Tuning a nanobody against a bacterial phosphoesterase

The starting design is a 113-residue nanobody that uses all three CDR loops and a little framework to sit against a phosphoesterase from the Terrabacteria group. The target sequence may be just one domain of that protein.

Target: MNYLVISDTHSIGSKLINLISRYPGYQIIHLGDAQDDLSFLKKMNAIVVRGNCDFEGKDEIILDSIYGKMLITHGHLYNVKNRYDNIYYRGLELNCKYILFGHTHQALAQDINGHYLLNPGSLKNGTYILIEKGIPILKNDFE

Starting nanobody: QVQLVESGGGLVQPGRSLRLSCAASGYDFSLMNMAWYRQAPGKQRELVASIDRLGEGDYADSVKGRFTISRDNGKNTVYLQMNSLKPEDTAVYYCNVNYSDYWGQGTQVTVSS

In silico complex, binder last:
């Protein structure tokens, strides 16, 4: 199972379709603030969490994977613009190997004591993350 | 309404095989990533295998090399071929969409001499 992790697309439209077409069969995870992109993401059966600009949806999803559990959230409820310890501790509490968040628009991929702290950044800034067979890969090649 | 119907369970001796089936309805099945879970008595439900919409499968370490997940999009069905069964495989088996709250009734698999 491979994952395409994106965030904060803010109605990017057809460019999102172009990215998704590069990764057929990948499960799409969108970490919030999709805005007008939401209807297309639902058609593609994406896992989407609610961002601070969204009215509806789940604030947090715990996804089972063969590689370990994933904490999936936008991050606005964990003060991620100022600090990462709250969301990291939440991930440890839930025994999550992967801690996925957005909101900051700042790409991040760190392994902290066997727990991945992952932010794809905003796709508008050209960044996204792949998780391929459990291995996170930060990409900065989207134009 | 989403429905998932598991079948193919039974009582078998160690070393034997079973094939589980899961018929899905109320979904666009061709767009869904599917999974098999199991729950042994007194244990939490655990992920056993998953299959993406292109047919690529992944497996828990405890079943690698013995179990095979597959799908038939024409029949809206996902399968679990279980070979070389062990007493530790005894559980109720459930199929699911890998992140959904939609659960069927499950099918009982019992491996006993």

Every structure and outcome here is a computed view of the interface, with nothing measured in a lab. Residues are numbered sequentially along each chain, without an antibody numbering scheme.

Binder residues Asn33, Asp52 and Asp58 gather around the target's Met1. Nearby, CDR2's Arg53 and Leu54 rest on the target's Pro24–Gly25 loop, while framework Leu47 covers target Asp64, Ser65 and Ile66. CDR1's Leu31 and Met32 meet target Asn45, as does CDR3's Tyr99. Each mutant is made from the best design so far, called the baseline, and compared with it. All substitutions are in the binder.

1. Q: In CDR2, Leu54 rests on target Pro24 and Gly25. Asp58 hydrogen-bonds to the target's Met1 backbone and Tyr67, touches Met1 and Ile66, and forms a salt bridge with Lys133. Would ordering Leu54Val with Asp58Glu give me a better binder? A: No, a far worse one is predicted, with no reliable placement on the target. The longer acid may overshoot its partners, or the shorter valine may miss its loop.

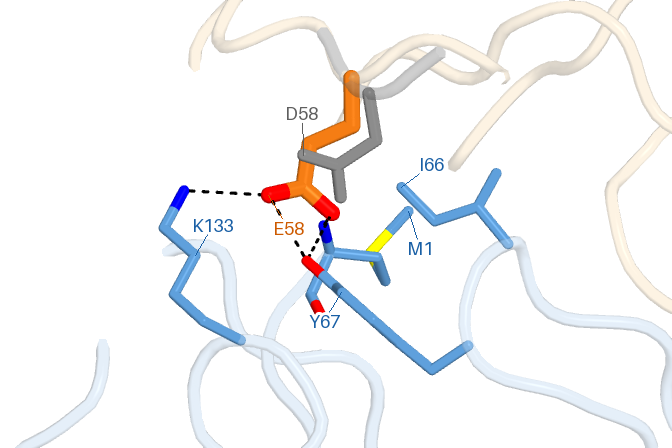
Asp58Glu, with the old side chain gray, the new one orange, and target Met1, Ile66, Tyr67 and Lys133 blue. Each close-up shows one of several predicted models, with close polar atoms joined by dashes; a bond that most other predictions lack is treated as absent in the text.

2. Q: CDR2's Tyr59 only grazes target Ile66. With Tyr59Phe, would the complex be more or less stable? A: About equally stable, as modelled. Phenylalanine grazes the same residue, suggesting that the hydroxyl adds little. The baseline keeps tyrosine.

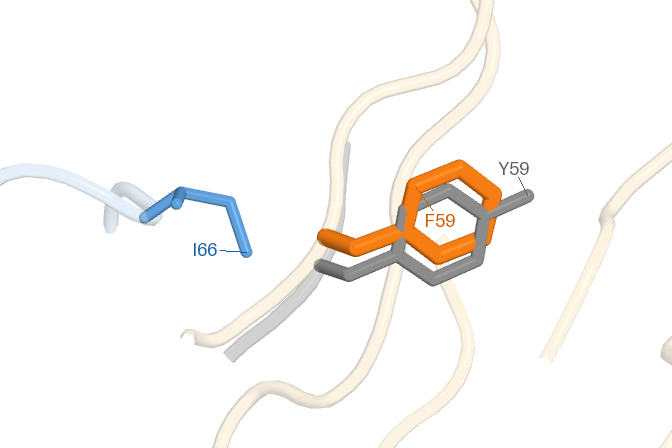
Tyr59Phe beside target Ile66.

3. Q: Asp58Asn removes the charge from the residue linking target Met1, Ile66, Tyr67 and Lys133. Is it better, worse or a tie? A: Far worse in the prediction, and no convincing binding arrangement emerges. Asparagine is nearly the same size, but it cannot form the salt bridge and replaces a hydrogen-bond acceptor with a donor. This site probably needs the carboxylate.

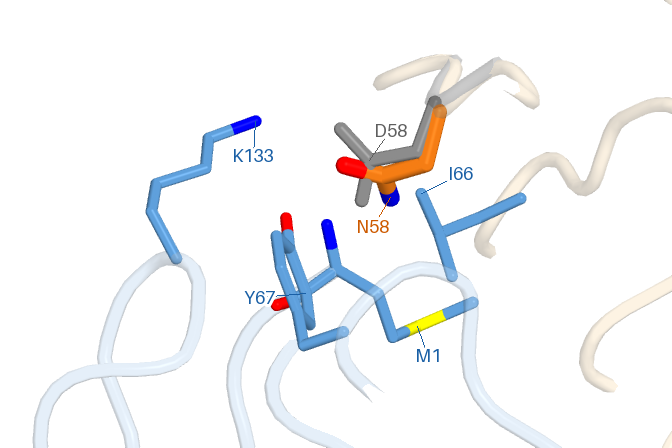
Asp58Asn laid onto the earlier design's pose, with target Met1, Ile66, Tyr67 and Lys133.

4. Q: CDR1's Asn33 touches target Met1 and hydrogen-bonds to Gln27, while binder Leu54 lies on the Pro24–Gly25 loop. Would Asn33Thr with Leu54Phe be worth keeping? A: No, predicted binding declines sharply, and the nanobody's position becomes uncertain. Threonine may fall short of Gln27, or the ring may fit the loop poorly.

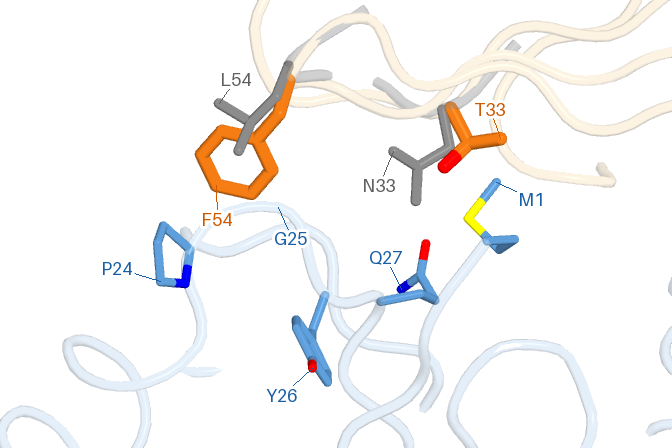
Asn33Thr and Leu54Phe laid onto the earlier design's pose, with target Met1, Pro24, Gly25, Tyr26 and Gln27.

5. Q: CDR3's Tyr99 hydrogen-bonds to target Asn45 and leans on Ile47. Would Tyr99Phe give me a better binder? A: No, a worse one is expected, without a dependable docked structure. Phenylalanine keeps the bulk but loses the hydroxyl, so a ring here may need a polar anchor to sit well.

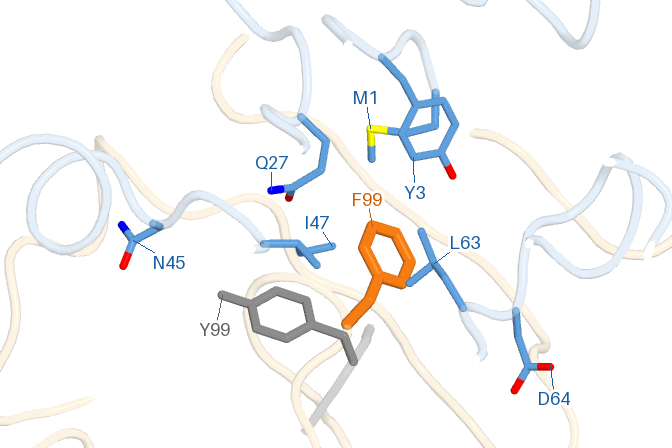
Tyr99Phe among target residues including Gln27, Asn45, Ile47 and Leu63.

6. Q: CDR2's Ser50 just brushes target Met1 and Ile66. Would Ser50Thr make the complex more or less stable? A: Much more stable, by prediction. Thr50 settles against Met1, and binder Tyr99 gains contact with target Ile61. The added methyl group plausibly fills a small gap beside the methionine while preserving the hydroxyl. This mutant becomes the baseline.

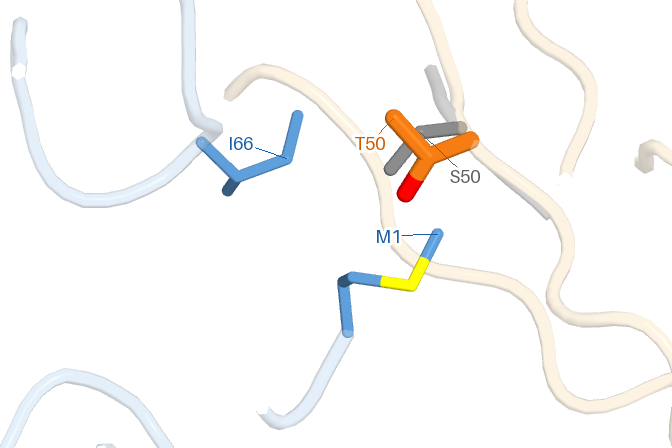
Ser50Thr beside target Met1 and Ile66.

7. Q: Thr50 now rests against target Met1. How does Thr50Asp rate: better, worse or a tie? A: Far worse, as computed, with no trustworthy placement. With Asp52 and Asp58 already in this binder loop, another acid may concentrate too much negative charge, besides giving up the methyl group. The baseline keeps Thr50.

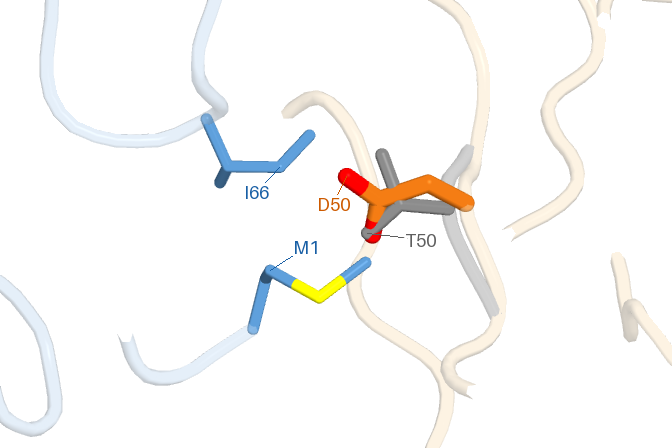
Thr50Asp laid onto the earlier design's pose, with target Met1 and Ile66.

8. Q: Thr50 contacts target Met1, and CDR3's Asp101 forms a salt bridge with target Lys58. Would Thr50Ile with Asp101Glu be worth adopting? A: No, modelled binding falls steeply and no clear bound arrangement remains. Isoleucine may be too bulky or too nonpolar beside Met1, though this pair alone cannot show which substitution is responsible.

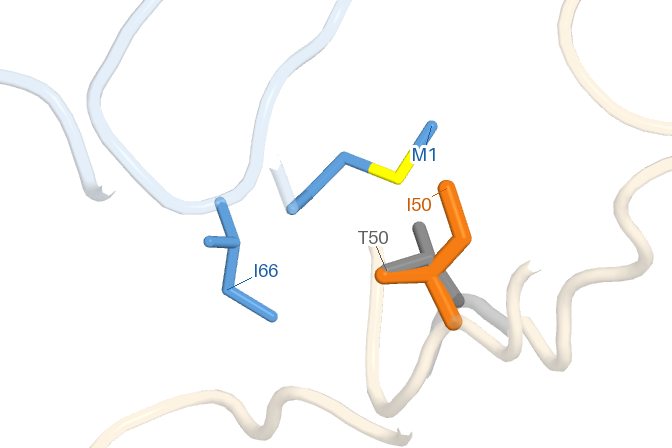
Thr50Ile beside target Met1 and Ile66.

9. Q: In the baseline, CDR1's Leu31 only skims target Lys43, Met44 and Asn45. Would ordering Leu31Arg get me a better binder? A: No, the prediction is a worse one. Arg31 makes a backbone hydrogen bond with Asn45, while binder Asp52 loses contact with target Gly25. A positive charge near Lys43 may cost more than the bond returns.

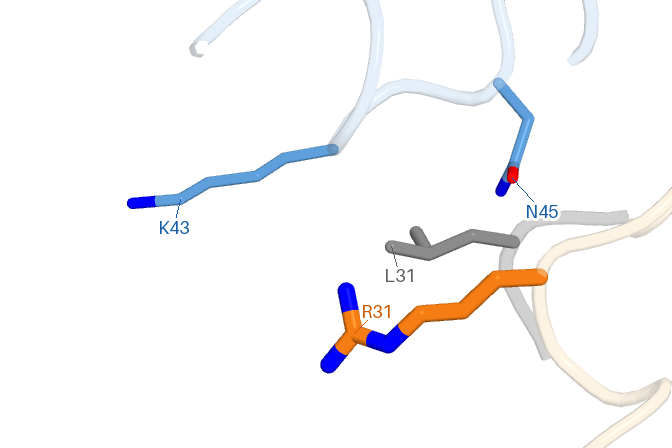
Leu31Arg near target Lys43 and Asn45.

10. Q: Tyr99 now lies against target Ile47, Lys58, Ile61 and Leu63, and hydrogen-bonds to Lys58. With Tyr99Gly, is the complex more or less stable? A: More stable, as predicted. Glycine hardly reaches Ile47 and Leu63, but framework Tyr37 gains a hydrogen bond to target Asp64. Binder Asn98 trades its bond to the target's Asn45 backbone for contact with Met1, which binder Asp52 stops touching. Removing the ring and loosening the backbone may let the nanobody settle differently. Gly99 joins the baseline.

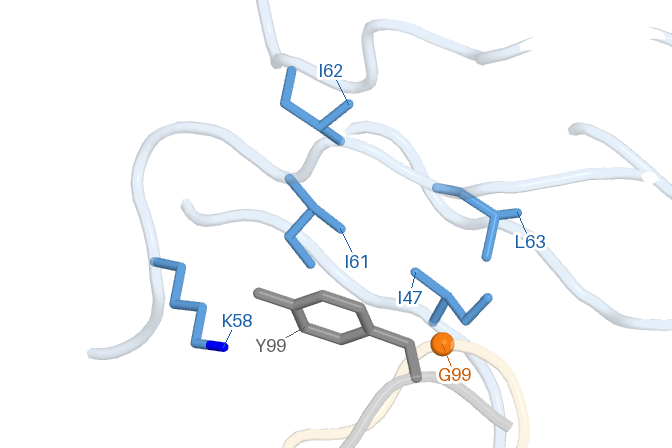
Tyr99Gly with target Ile47, Lys58, Ile61, Ile62 and Leu63.

11. Q: Thr50 sits on target Met1, and Asp52 on target Gly25. Is Thr50Asp with Asp52Ser better, worse or a tie? A: Better, in the prediction. Asp50 touches Met1 and hydrogen-bonds to its backbone, and Ser52 stays on Gly25. Binder Arg53 and Asn98 lose their packing against Gly25 and Met1, respectively. Since Thr50Asp fared badly before, removing the acid at 52 may make room for one at 50, although Gly99 has also arrived in the meantime. Both substitutions enter the baseline.

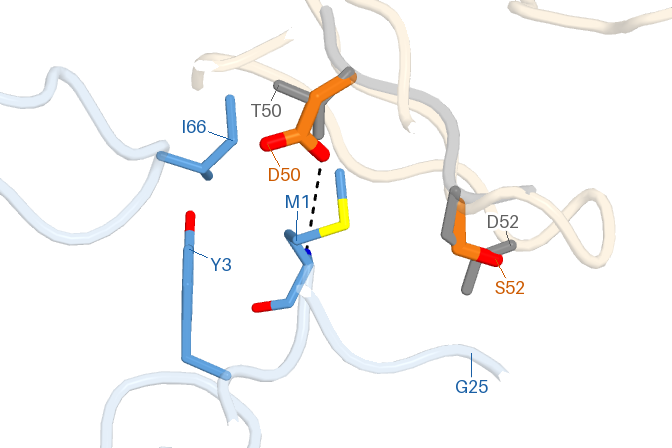
Thr50Asp and Asp52Ser with target Met1, Tyr3, Gly25 and Ile66.

12. Q: Tyr59 still has only glancing contact with target Ile66. Would Tyr59Asn be worth keeping? A: Not especially, as predicted binding barely changes. Asparagine is just as peripheral, and binder Asp50 picks up contact with Ile66. The ring seems dispensable, but the baseline stands.

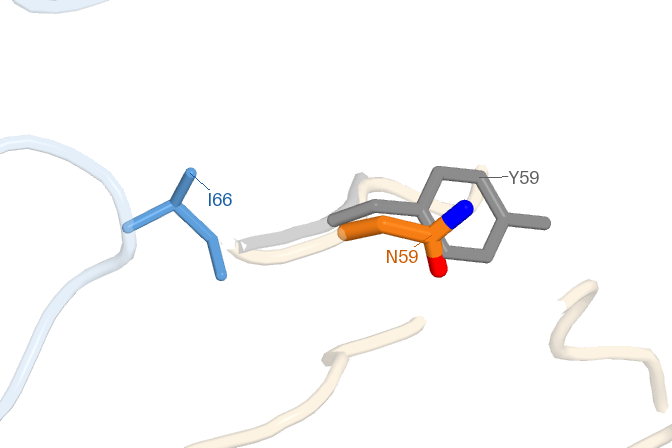
Tyr59Asn beside target Ile66.

13. Q: CDR2's Arg53 hydrogen-bonds to the backbone of target Pro24, and Tyr59 brushes target Ile66. Would Arg53Ser with Tyr59Ile give me a better binder? A: No, an equivalent one is expected. Ser53 grazes target Gly25, and Ile59 grazes Ile66. Binder Asp50 loses its hydrogen bond to target Met1 while Asn98 gains contact there, so small changes may cancel out. Neither substitution is kept.

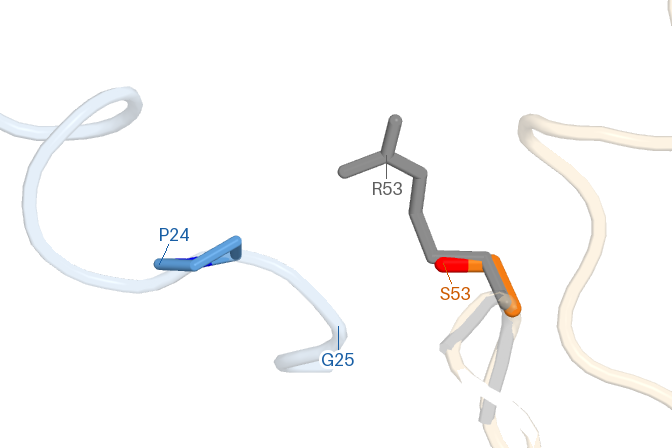
Arg53Ser beside target Pro24 and Gly25.

14. Q: Asp101 pairs with target Lys58. Would Asp101Glu alone leave the complex more or less stable? A: About equally stable, as computed. The salt bridge survives, probably because the flexible lysine accommodates a longer partner. That points to isoleucine as the trouble in mutant 8, though the baseline was different then. Asp101 stays.

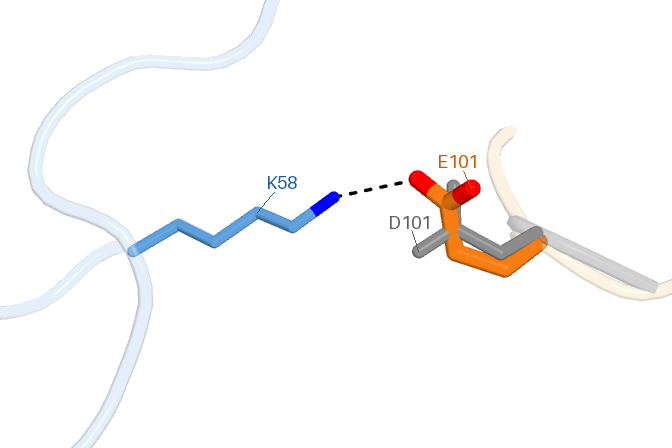
Asp101Glu beside target Lys58.

15. Q: Arg53 bonds to the target's Pro24 backbone, and Leu54 covers Pro24 and Gly25. Is Arg53Gln with Leu54Phe better, worse or a tie? A: Far worse, by prediction. Gln53 lies against Gly25 and Phe54 still covers both loop residues, so the contacts do not explain so large a drop. Leu54Phe also appears in mutant 4, making it a suspect, but neither mutant isolates it.

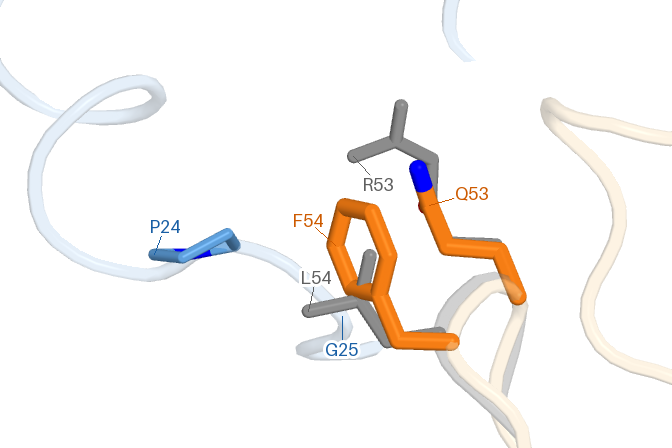
Leu54Phe and Arg53Gln beside target Pro24 and Gly25.

16. Q: Ser52 rests on target Gly25, and Tyr59 skims target Ile66. Would Ser52Thr with Tyr59Leu be worth adopting? A: Not especially, since modelled binding hardly moves. Both positions keep their contacts, and binder Asn98 gains one with target Met1. Binder Asp50 loses its bond to Met1, and Asp58 lets go of target Ile66 and Tyr67. The contacts leave it unclear why these losses cost so little. The baseline is unchanged.

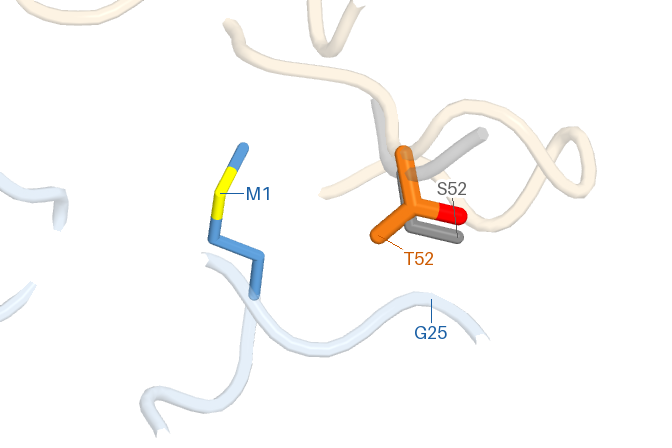
Ser52Thr near target Met1 and Gly25.

17. Q: Asp101 supplies the salt bridge to target Lys58. Would ordering Asp101Gly give me a better binder? A: No, a worse one is predicted. Glycine makes no lasting target contact, although binder Ser52 gains one with Met1. Given that glutamate is tolerated, the negative charge is probably what matters here.

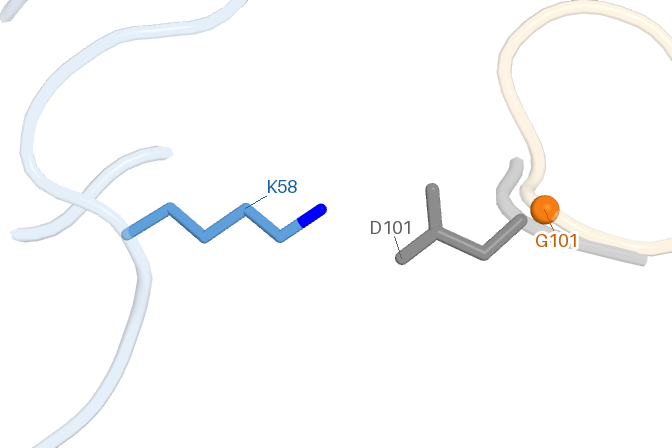
Asp101Gly beside target Lys58.

18. Q: Gly99 scarcely reaches target Ile47 and Leu63. Would Gly99Pro make the complex more or less stable? A: Much less stable, as modelled. Proline presses against both residues, but binder Asn98 loses its hydrogen bond to target Gln27, and Asp101 its salt bridge to target Lys58. The rigid backbone probably pulls CDR3 away from these polar partners.

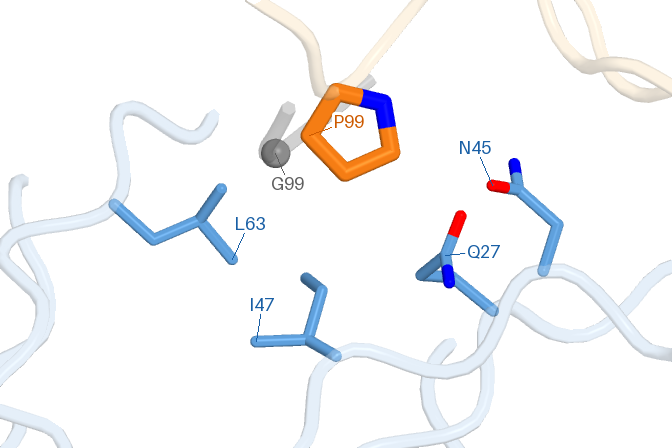
Gly99Pro with target Gln27, Asn45, Ile47 and Leu63.

The best design overall is mutant 11, which differs from the start by Ser50Asp, Asp52Ser and Tyr99Gly. It is predicted to bind far better than the starting nanobody, and its interface is modelled with confidence.

Final nanobody: QVQLVESGGGLVQPGRSLRLSCAASGYDFSLMNMAWYRQAPGKQRELVADISRLGEGDYADSVKGRFTISRDNGKNTVYLQMNSLKPEDTAVYYCNVNGSDYWGQGTQVTVSS

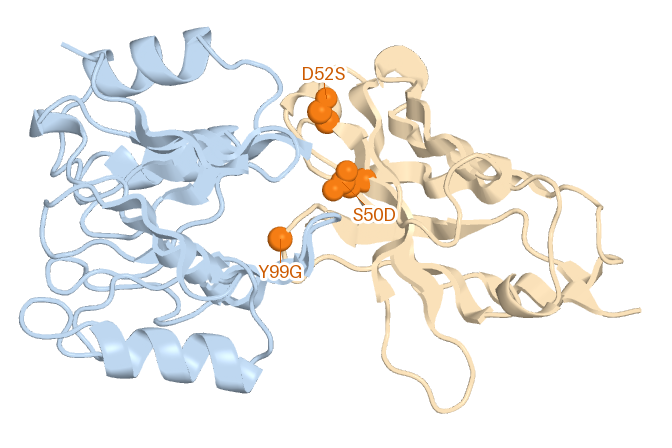
The whole final complex, with the target pale blue, the binder pale orange, and side chains that differ from the start as orange spheres.

The predictions favor a binder that surrounds the target's Met1 with short polar side chains. Binder Asp50 and Asp58 both hydrogen-bond to its backbone, Asp58 also reaches target Tyr67, and binder Asn33 and Asn98 hold target Gln27. Position 58 does best as aspartate. Position 50 works as threonine alongside Asp52, and better as aspartate alongside Ser52, at least with Gly99 present.

Around that center, the predictions favor glycine at 99 and either acid at 101 to meet target Lys58. Leucine is the safest choice at 54, on the target's Pro24–Gly25 loop, although it and Asn33 are only ever changed together with another residue. Framework Tyr37 and Leu47 cover the target's Asp64–Ile66 stretch and remain untested, while position 59 accepts varied side chains.

The predictions argue against removing the charge at 58 or 101, placing acids at 50, 52 and 58 all at once, putting arginine at 31, and using phenylalanine or proline at 99. A bulky nonpolar residue at 50 is probably also best avoided. In CDR3, keeping the polar links appears to matter more for predicted binding than adding hydrophobic contact.